User: What chemical problem does this site pose for a binder?

Expert: The target, a YdhG-like domain-containing protein from Actinomycetota, offers a surface of strands, loops and helices where aromatic and aliphatic side chains lie among hydroxyl groups and arginines. A binder has to cover the greasy parts while giving the polar groups partners to replace the water they lose. Every structure and outcome discussed here is computed, and none is measured.

User: The starting point is a 63-residue minibinder.

Target sequence: MARDEVDAYLAAVPEPQRGTLMIVRARILDVLHDPEDSLTGRQPEECITYGIPTVKVEGRSIAGYAAYTRHCSYFPMSGAVLGKLEAELVGYITSRGTLRFAVDAPLSAELVRQLVRARQQDVLARGR

Starting binder sequence: EEEEIDFKKIKENFRKYMKENPELFKKHGKLKELVELFMNASDEEAEDLFSELLEYIDEIEDE

How do the two meet?

Expert: The binder's helix 4 supplies most contacts, packing against the target's Tyr50, Ile52, Phe75 and Met77 and pairing its acids with target arginines. Its helix 1 also touches Tyr50, and its N-terminal loop lies against the target's Tyr68 and Thr69. This is the initial working design, against which substitutions in the binder are judged.

User: Step 1 changes glutamates 3, 47 and 55 to tyrosine, and glutamate 61 to asparagine. What happens?

Expert: The set is predicted to be very harmful, leaving no reliable binding pose. The binder's Glu47 ordinarily hydrogen-bonds to the target's Ser73 and forms a salt bridge with its Arg100, a charge pairing that tyrosine cannot supply. Binder Glu55 and Glu61 also make hydrogen bonds, so the blame cannot be assigned.

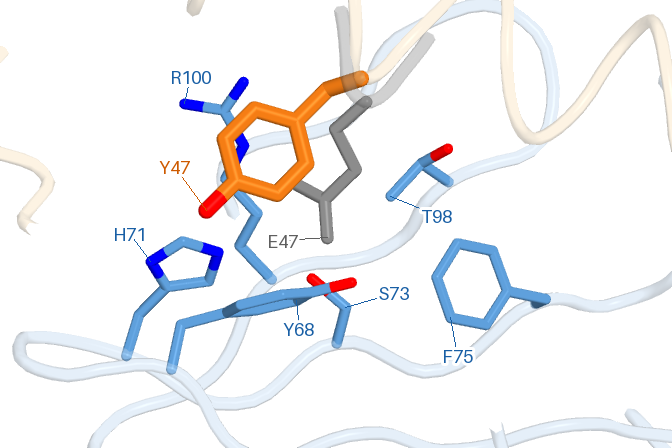
Glutamate 47 to tyrosine near target Ser73, Phe75 and Arg100, with the old side chain gray, the new one orange and target residues blue. Each close-up shows one of several predicted models, with close polar atoms joined by dashes; the text follows the consensus of the predictions, so the two can differ.

User: Step 2 takes glutamate 3 to proline, phenylalanine 14 to methionine, phenylalanine 50 to serine and glutamate 52 to serine. How does it fare?

Expert: It is predicted to be harmful, and the pose is uncertain. In the working design, Phe14 and Phe50 both touch the target's Tyr50, Phe50 also meets its Ile52 and Phe75, and Glu52 pairs with its Arg96. The serines plausibly sacrifice both hydrophobic cover and a charge pair.

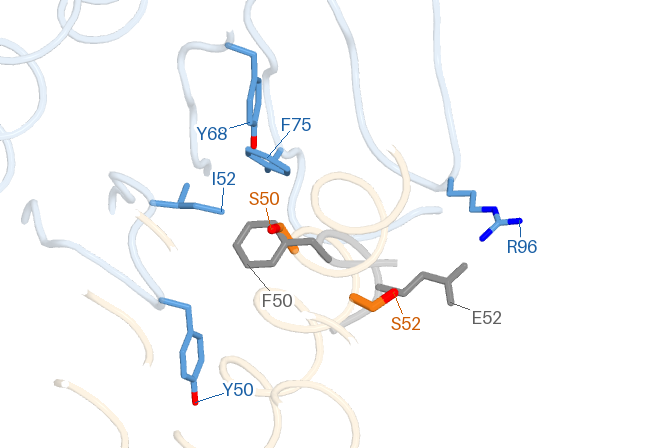
Phenylalanine 50 to serine and glutamate 52 to serine, with target Tyr50, Ile52, Phe75 and Arg96.

User: What about step 3, glutamate 55 to isoleucine?

Expert: This is predicted to be helpful, and it enters the working design. On helix 4, the glutamate lies against the target's Met77 and Ser78 and hydrogen-bonds to its Gly79 backbone. Isoleucine instead rests on target Ser78 and Arg96. A nonpolar side chain may be cheaper to bury here, enough to offset losing that bond and the salt bridge from binder Glu59 to target Arg126.

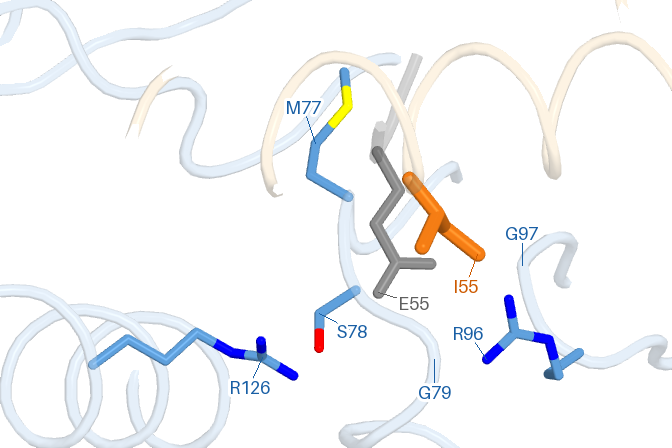
Glutamate 55 to isoleucine, with target Met77, Ser78, Gly79 and Arg96.

User: Step 4 pairs phenylalanine 50 to glutamate with glutamate 52 to leucine. What follows?

Expert: The pair is predicted to be severely harmful, and no trustworthy pose emerges. It puts a charge where the binder's ring meets target Tyr50, Ile52 and Phe75, and removes the acid facing target Arg96. Either mismatch could be responsible.

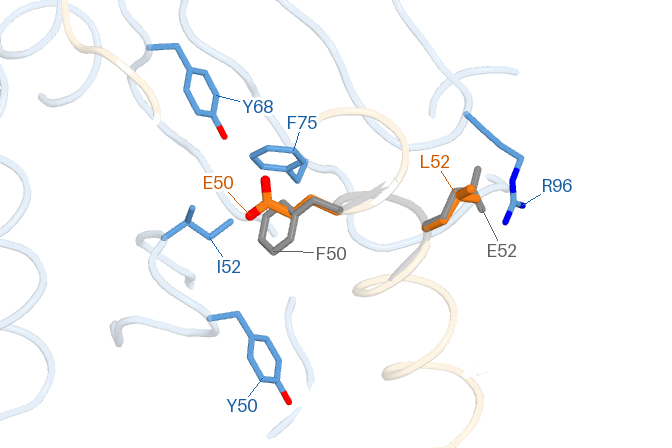
Phenylalanine 50 to glutamate and glutamate 52 to leucine, laid onto the earlier pose beside target Tyr50, Ile52, Phe75 and Arg96.

User: And step 5, glutamate 3 to phenylalanine with isoleucine 10 to glutamate?

Expert: Together they are predicted to be very helpful, and both are kept. The binder's Glu3 has no stable contact, whereas Phe3 settles against the target's Pro14, Ala67, Tyr68 and Thr69. On helix 1, Ile10 only grazes the target, while Glu10 packs against target Ile52 and Tyr68 and hydrogen-bonds to the latter. A carboxylate suits a tyrosine hydroxyl, but the two substitutions' shares cannot be separated here.

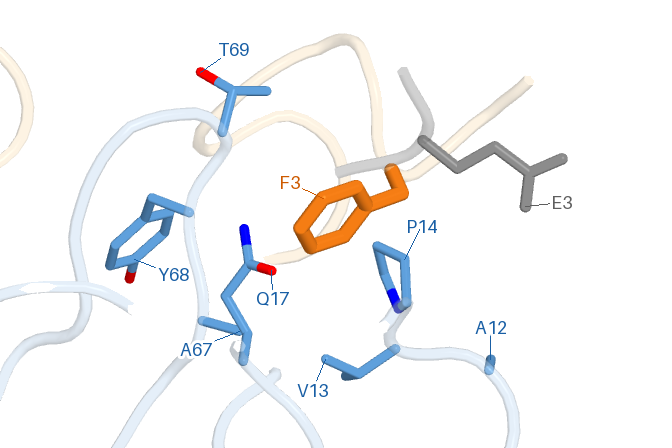
Glutamate 3 to phenylalanine, with target Pro14, Ala67, Tyr68 and Thr69.

User: Step 6 brings glutamate 4 to lysine, glutamate 10 to proline, tyrosine 17 to phenylalanine and serine 51 to glycine. What is the result?

Expert: The prediction is that they are very harmful. The binder's Pro10 loses the hydrogen bond to target Tyr68 and may distort helix 1. Its Phe17 hardly reaches target Tyr50, and its Gly51 gives up serine's hydrogen bond to target Thr98. Position 4 has little contact either way.

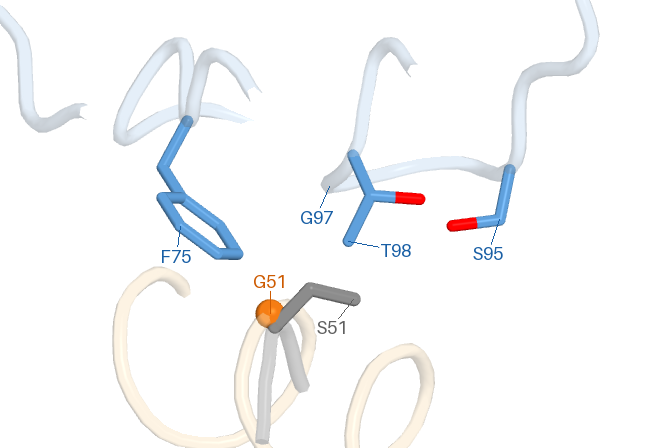
Serine 51 to glycine, with target Phe75, Gly97 and Thr98.

User: In step 7, what comes of phenylalanine 7 to tryptophan, glutamate 10 to methionine, aspartate 48 to glutamate and aspartate 62 to glutamine?

Expert: These too are predicted to be very harmful. The binder's Trp7 still touches target Tyr68, but Met10 loses the hydrogen bond to it. Binder Glu48 touches target Ser95 without aspartate's hydrogen bond, and Gln62 trades salt bridges with target Arg60 and Arg126 for a hydrogen bond to Arg60. Binder Asp6 also releases target Thr69, so the damage may be cumulative.

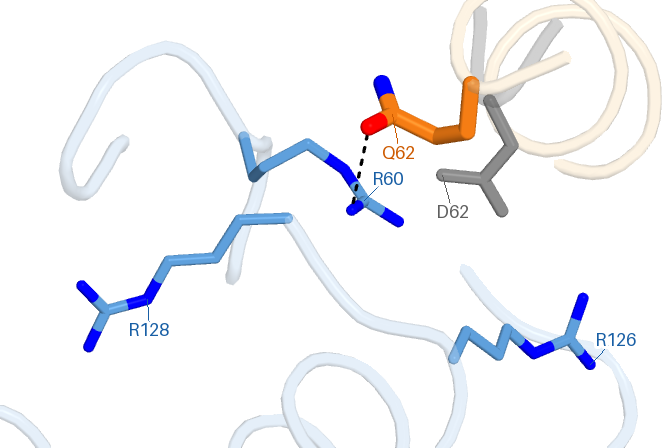
Aspartate 62 to glutamine, with target Arg60, Arg126 and Arg128.

User: Step 8 combines asparagine 13 to alanine, serine 51 to glycine, leucine 54 to phenylalanine and aspartate 62 to serine. How does that go?

Expert: The combination is predicted to be helpful, and all four join the working design. The binder's Leu54 touches target Tyr50, Phe75 and Met77; Phe54 leaves Phe75 but adds Thr49, Ile52 and Thr54. The larger ring may fill this patch better, though it is not tested alone. Binder Ala13 stays on target Tyr50, while Gly51 and Ser62 give up polar contacts that appear dispensable in this setting.

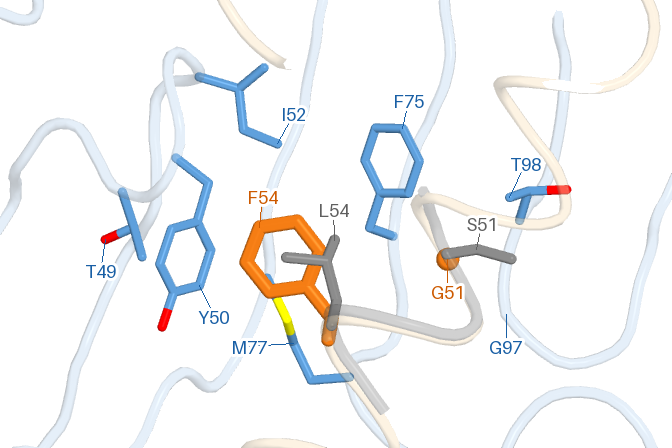
Leucine 54 to phenylalanine and serine 51 to glycine, with target Thr49, Tyr50, Ile52, Phe75, Met77 and Thr98.

User: Step 9 changes phenylalanines 3 and 50 to leucine, and glutamates 10 and 52 to aspartate. What then?

Expert: Conservative as they look, they are predicted to be very harmful. The binder's Leu3 loses target Gln17 and Thr69, and Leu50 keeps only target Phe75. Binder Asp10 loses the hydrogen bond to target Tyr68, although Asp52 still pairs with target Arg96. Reach seems to matter as well as chemical class.

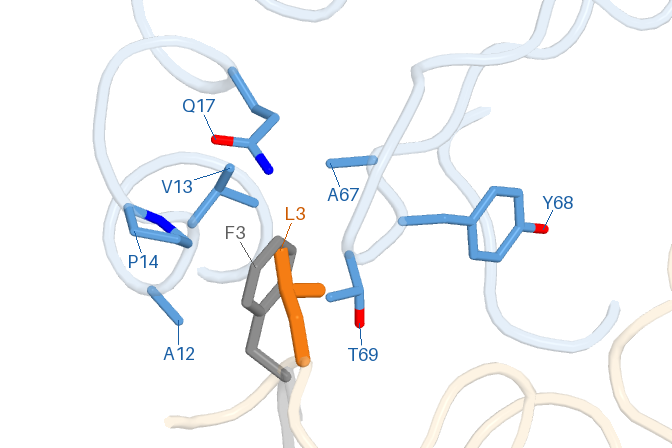
Phenylalanine 3 to leucine, with target Pro14, Gln17, Ala67, Tyr68 and Thr69.

User: What does step 10, isoleucine 5 to glycine with lysine 9 to arginine, do?

Expert: It is predicted to be harmless but no improvement, so the working design stands. Binder position 5 has no lasting contact either way. The binder's Lys9 only brushes target Gly51, and Arg9 reaches target Tyr9 without evident benefit.

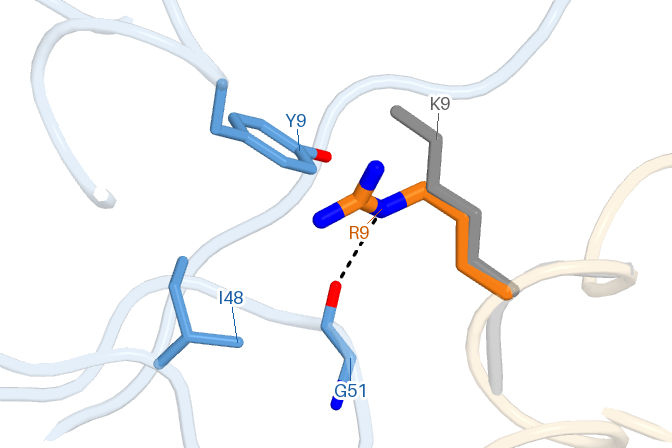
Lysine 9 to arginine, with target Tyr9, Ile48 and Gly51.

User: And phenylalanine 3 to histidine, in step 11?

Expert: This substitution is predicted to be harmless, with about the same result, and is not adopted. Yet the binder's His3 keeps none of phenylalanine's contacts around target Pro14 and Tyr68. The contacts do not explain that tolerance, which suggests that Glu10 may account for much of the gain in step 5.

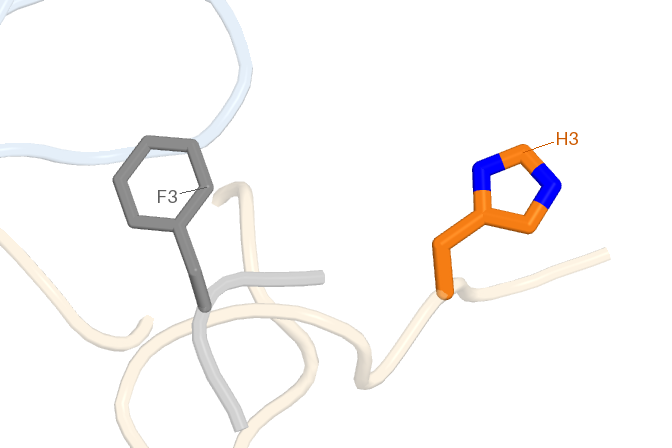
Phenylalanine 3 to histidine, with the old binder laid onto the new pose and no target residue near enough to draw.

User: Step 12 is glutamate 47 to proline. What is expected?

Expert: Proline is predicted to be harmful. From helix 4, the glutamate hydrogen-bonds to the target's His71 and Ser73, packs against its Phe75 and Thr98, and forms a salt bridge with its Arg100. Proline merely touches Arg100. Since it is the only substitution, the loss of this polar network is a likely cause.

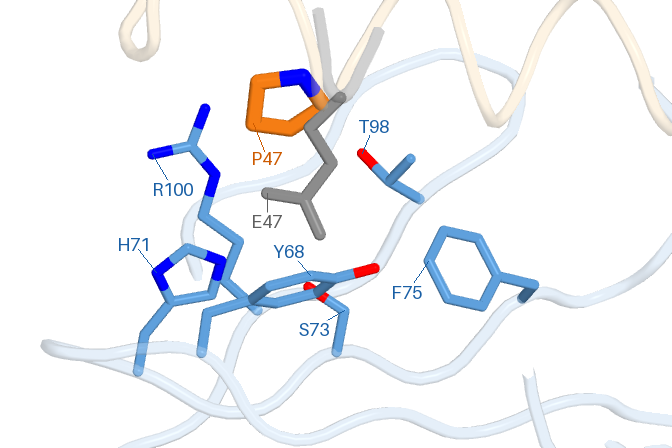
Glutamate 47 to proline, with target His71, Ser73, Phe75, Thr98 and Arg100.

User: How does isoleucine 5 to glycine do alone, in step 13?

Expert: Alone it is predicted to be harmless, making no real difference, and Ile5 stays. Neither residue at this binder loop position holds on to the target, so there is presumably little to lose.

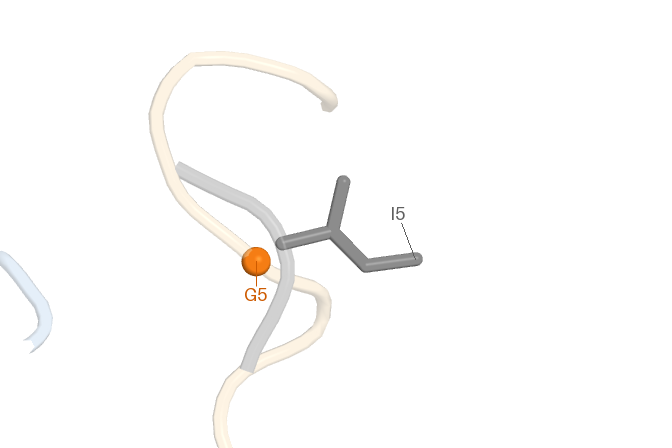
Isoleucine 5 to glycine, with no target residue close enough to draw.

User: And lysine 9 to arginine alone, in step 14?

Expert: The predicted effect is neutral, so Lys9 remains. Again a glancing contact with target Gly51 gives way to packing on target Tyr9. The positive charge is preserved, and the new contact apparently adds little.

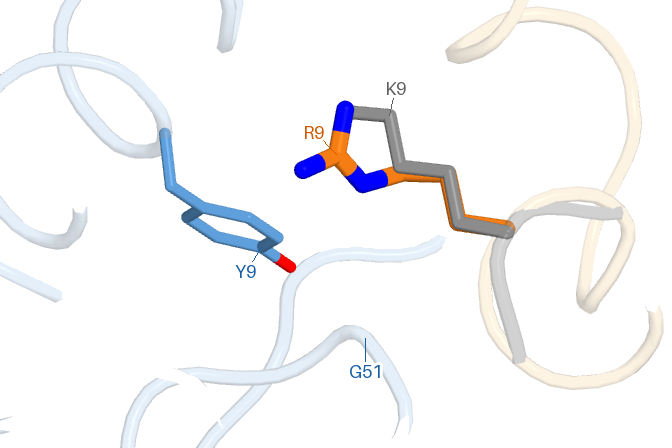
Lysine 9 to arginine, with target Tyr9 and Gly51.

User: Step 15 makes glutamate 4 to arginine, phenylalanine 7 to serine, glutamate 12 to alanine and glutamate 47 to proline. Where does that lead?

Expert: The group is predicted to be harmful. The binder's Pro47 again lacks the polar network, now touching only target Tyr68, and Ser7 largely loses phenylalanine's packing on that tyrosine. Binder positions 4 and 12 have little or no contact. Given step 12, the proline could be explanation enough.

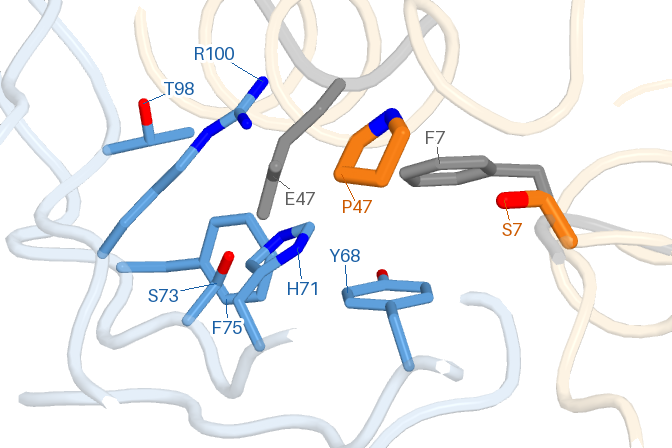
Glutamate 47 to proline and phenylalanine 7 to serine, with target Tyr68, His71, Ser73 and Arg100.

User: For step 16, what about phenylalanine 3 to isoleucine, aspartate 6 to glycine, phenylalanine 7 to arginine and glutamate 47 to aspartate?

Expert: They are predicted to be harmful. The binder's Asp47 keeps its bonds to target His71, Ser73 and Arg100, though it loses the packing on Phe75, and binder Arg7 still lies on target Tyr68. However, binder Ile3 and Gly6 detach, removing Asp6's hydrogen bonds to the backbone and side chain of target Thr69. A loosened loop may be the larger problem.

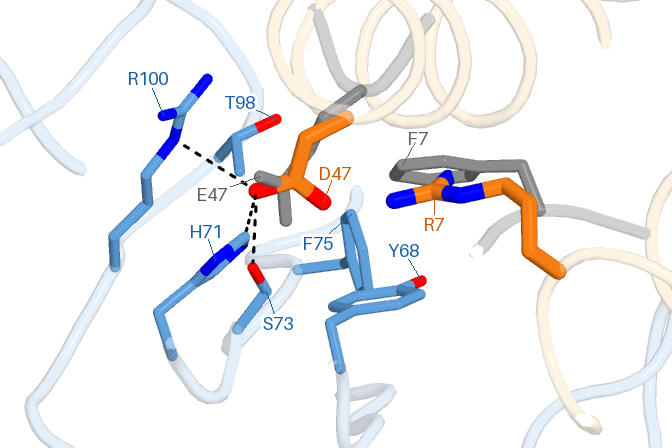
Glutamate 47 to aspartate and phenylalanine 7 to arginine, with target Tyr68, His71, Ser73, Phe75 and Arg100.

User: Step 17 takes glutamate 4 to glutamine, aspartate 6 to valine, phenylalanine 7 to isoleucine and aspartate 48 to tyrosine. What happens?

Expert: This set is predicted to be strongly harmful. The binder's Val6 cannot reproduce the hydrogen bonds to target Thr69, and Tyr48 touches target Ser95 without bonding to it. Binder Gln4 stays marginal and Ile7 keeps contact with target Tyr68, so the two lost aspartates are the likelier culprits.

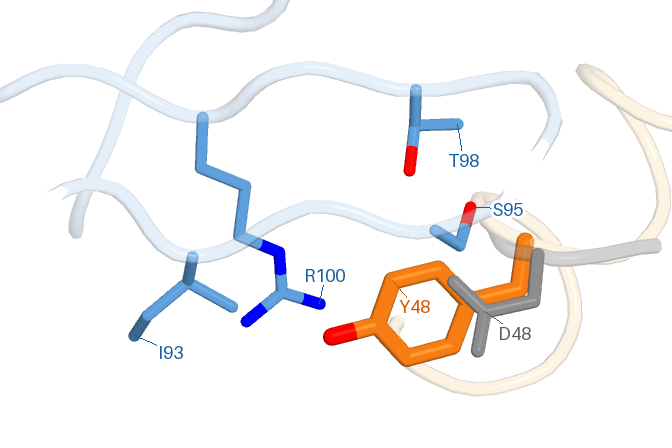
Aspartate 48 to tyrosine, with target Ile93, Ser95, Thr98 and Arg100.

User: And step 18, aspartate 6 to leucine with glutamate 10 to phenylalanine?

Expert: The two are predicted to be very harmful. The binder's Leu6 leaves target Tyr68 and Thr69 and only skims Ala67. Its Phe10 packs against target Gly51, Ile52 and Tyr68 but cannot make glutamate's hydrogen bond. Hydrophobic bulk seems a poor replacement for these acids.

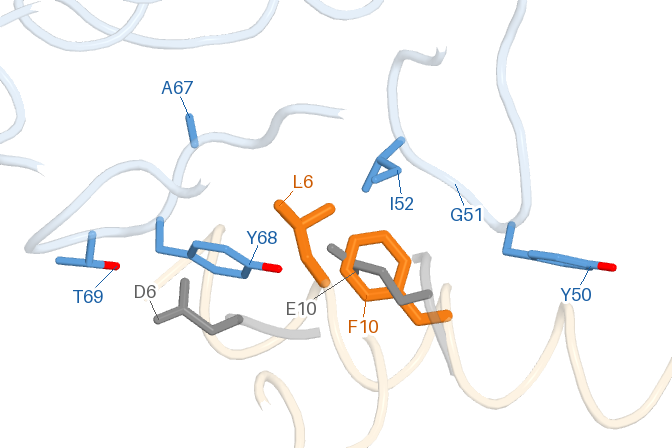
Glutamate 10 to phenylalanine and aspartate 6 to leucine, with target Gly51, Ile52, Ala67, Tyr68 and Thr69.

User: Which design is best overall?

Expert: The working design from step 8, which is predicted to be far better than the start and has a confidently modelled interface. It carries Phe3, Glu10, Ala13, Gly51, Phe54, Ile55 and Ser62.

Final binder sequence: EEFEIDFKKEKEAFRKYMKENPELFKKHGKLKELVELFMNASDEEAEDLFGELFIYIDEIESE

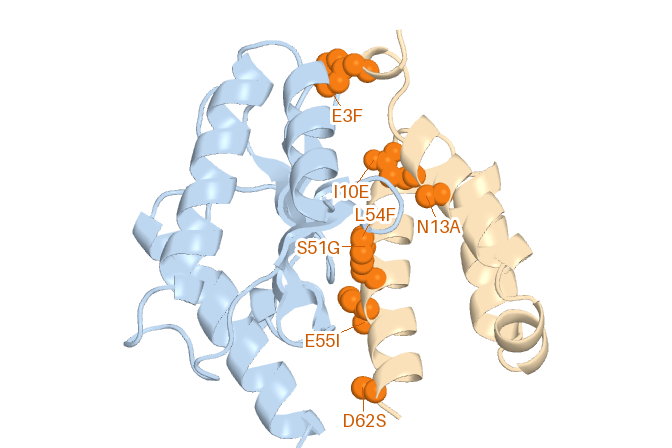
The final complex, with the target pale blue, the binder pale orange and side chains that differ from the start as orange spheres.

User: So what does this target want from a binder?

Expert: The predictions favor a hydrophobic center bordered by well-placed acids. The binder's Phe50 and Phe54 cover the patch formed by target Tyr50, Ile52, Phe75 and Met77, while its Ala13, Phe14, Tyr17 and Ile57 gather around that tyrosine. At binder position 55, isoleucine is preferred to glutamate.

Around this center, the binder's Glu47 engages target His71, Ser73 and Arg100, its Glu10 bonds to target Tyr68, and its Asp6 bonds to target Thr69. Binder Asp48, Glu52 and Asp58 meet target Ser95, Arg96 and the Arg60, Arg119 and Arg126 cluster, respectively. Binder Phe3 adds packing, though histidine does about as well, and positions 5 and 9 tolerate the substitutions tried.

The predictions argue against proline at binder position 47 and, less certainly because these come in combinations, against shrinking or charging Phe50, shortening Glu10, or replacing the acids at positions 6 and 10 with nonpolar residues.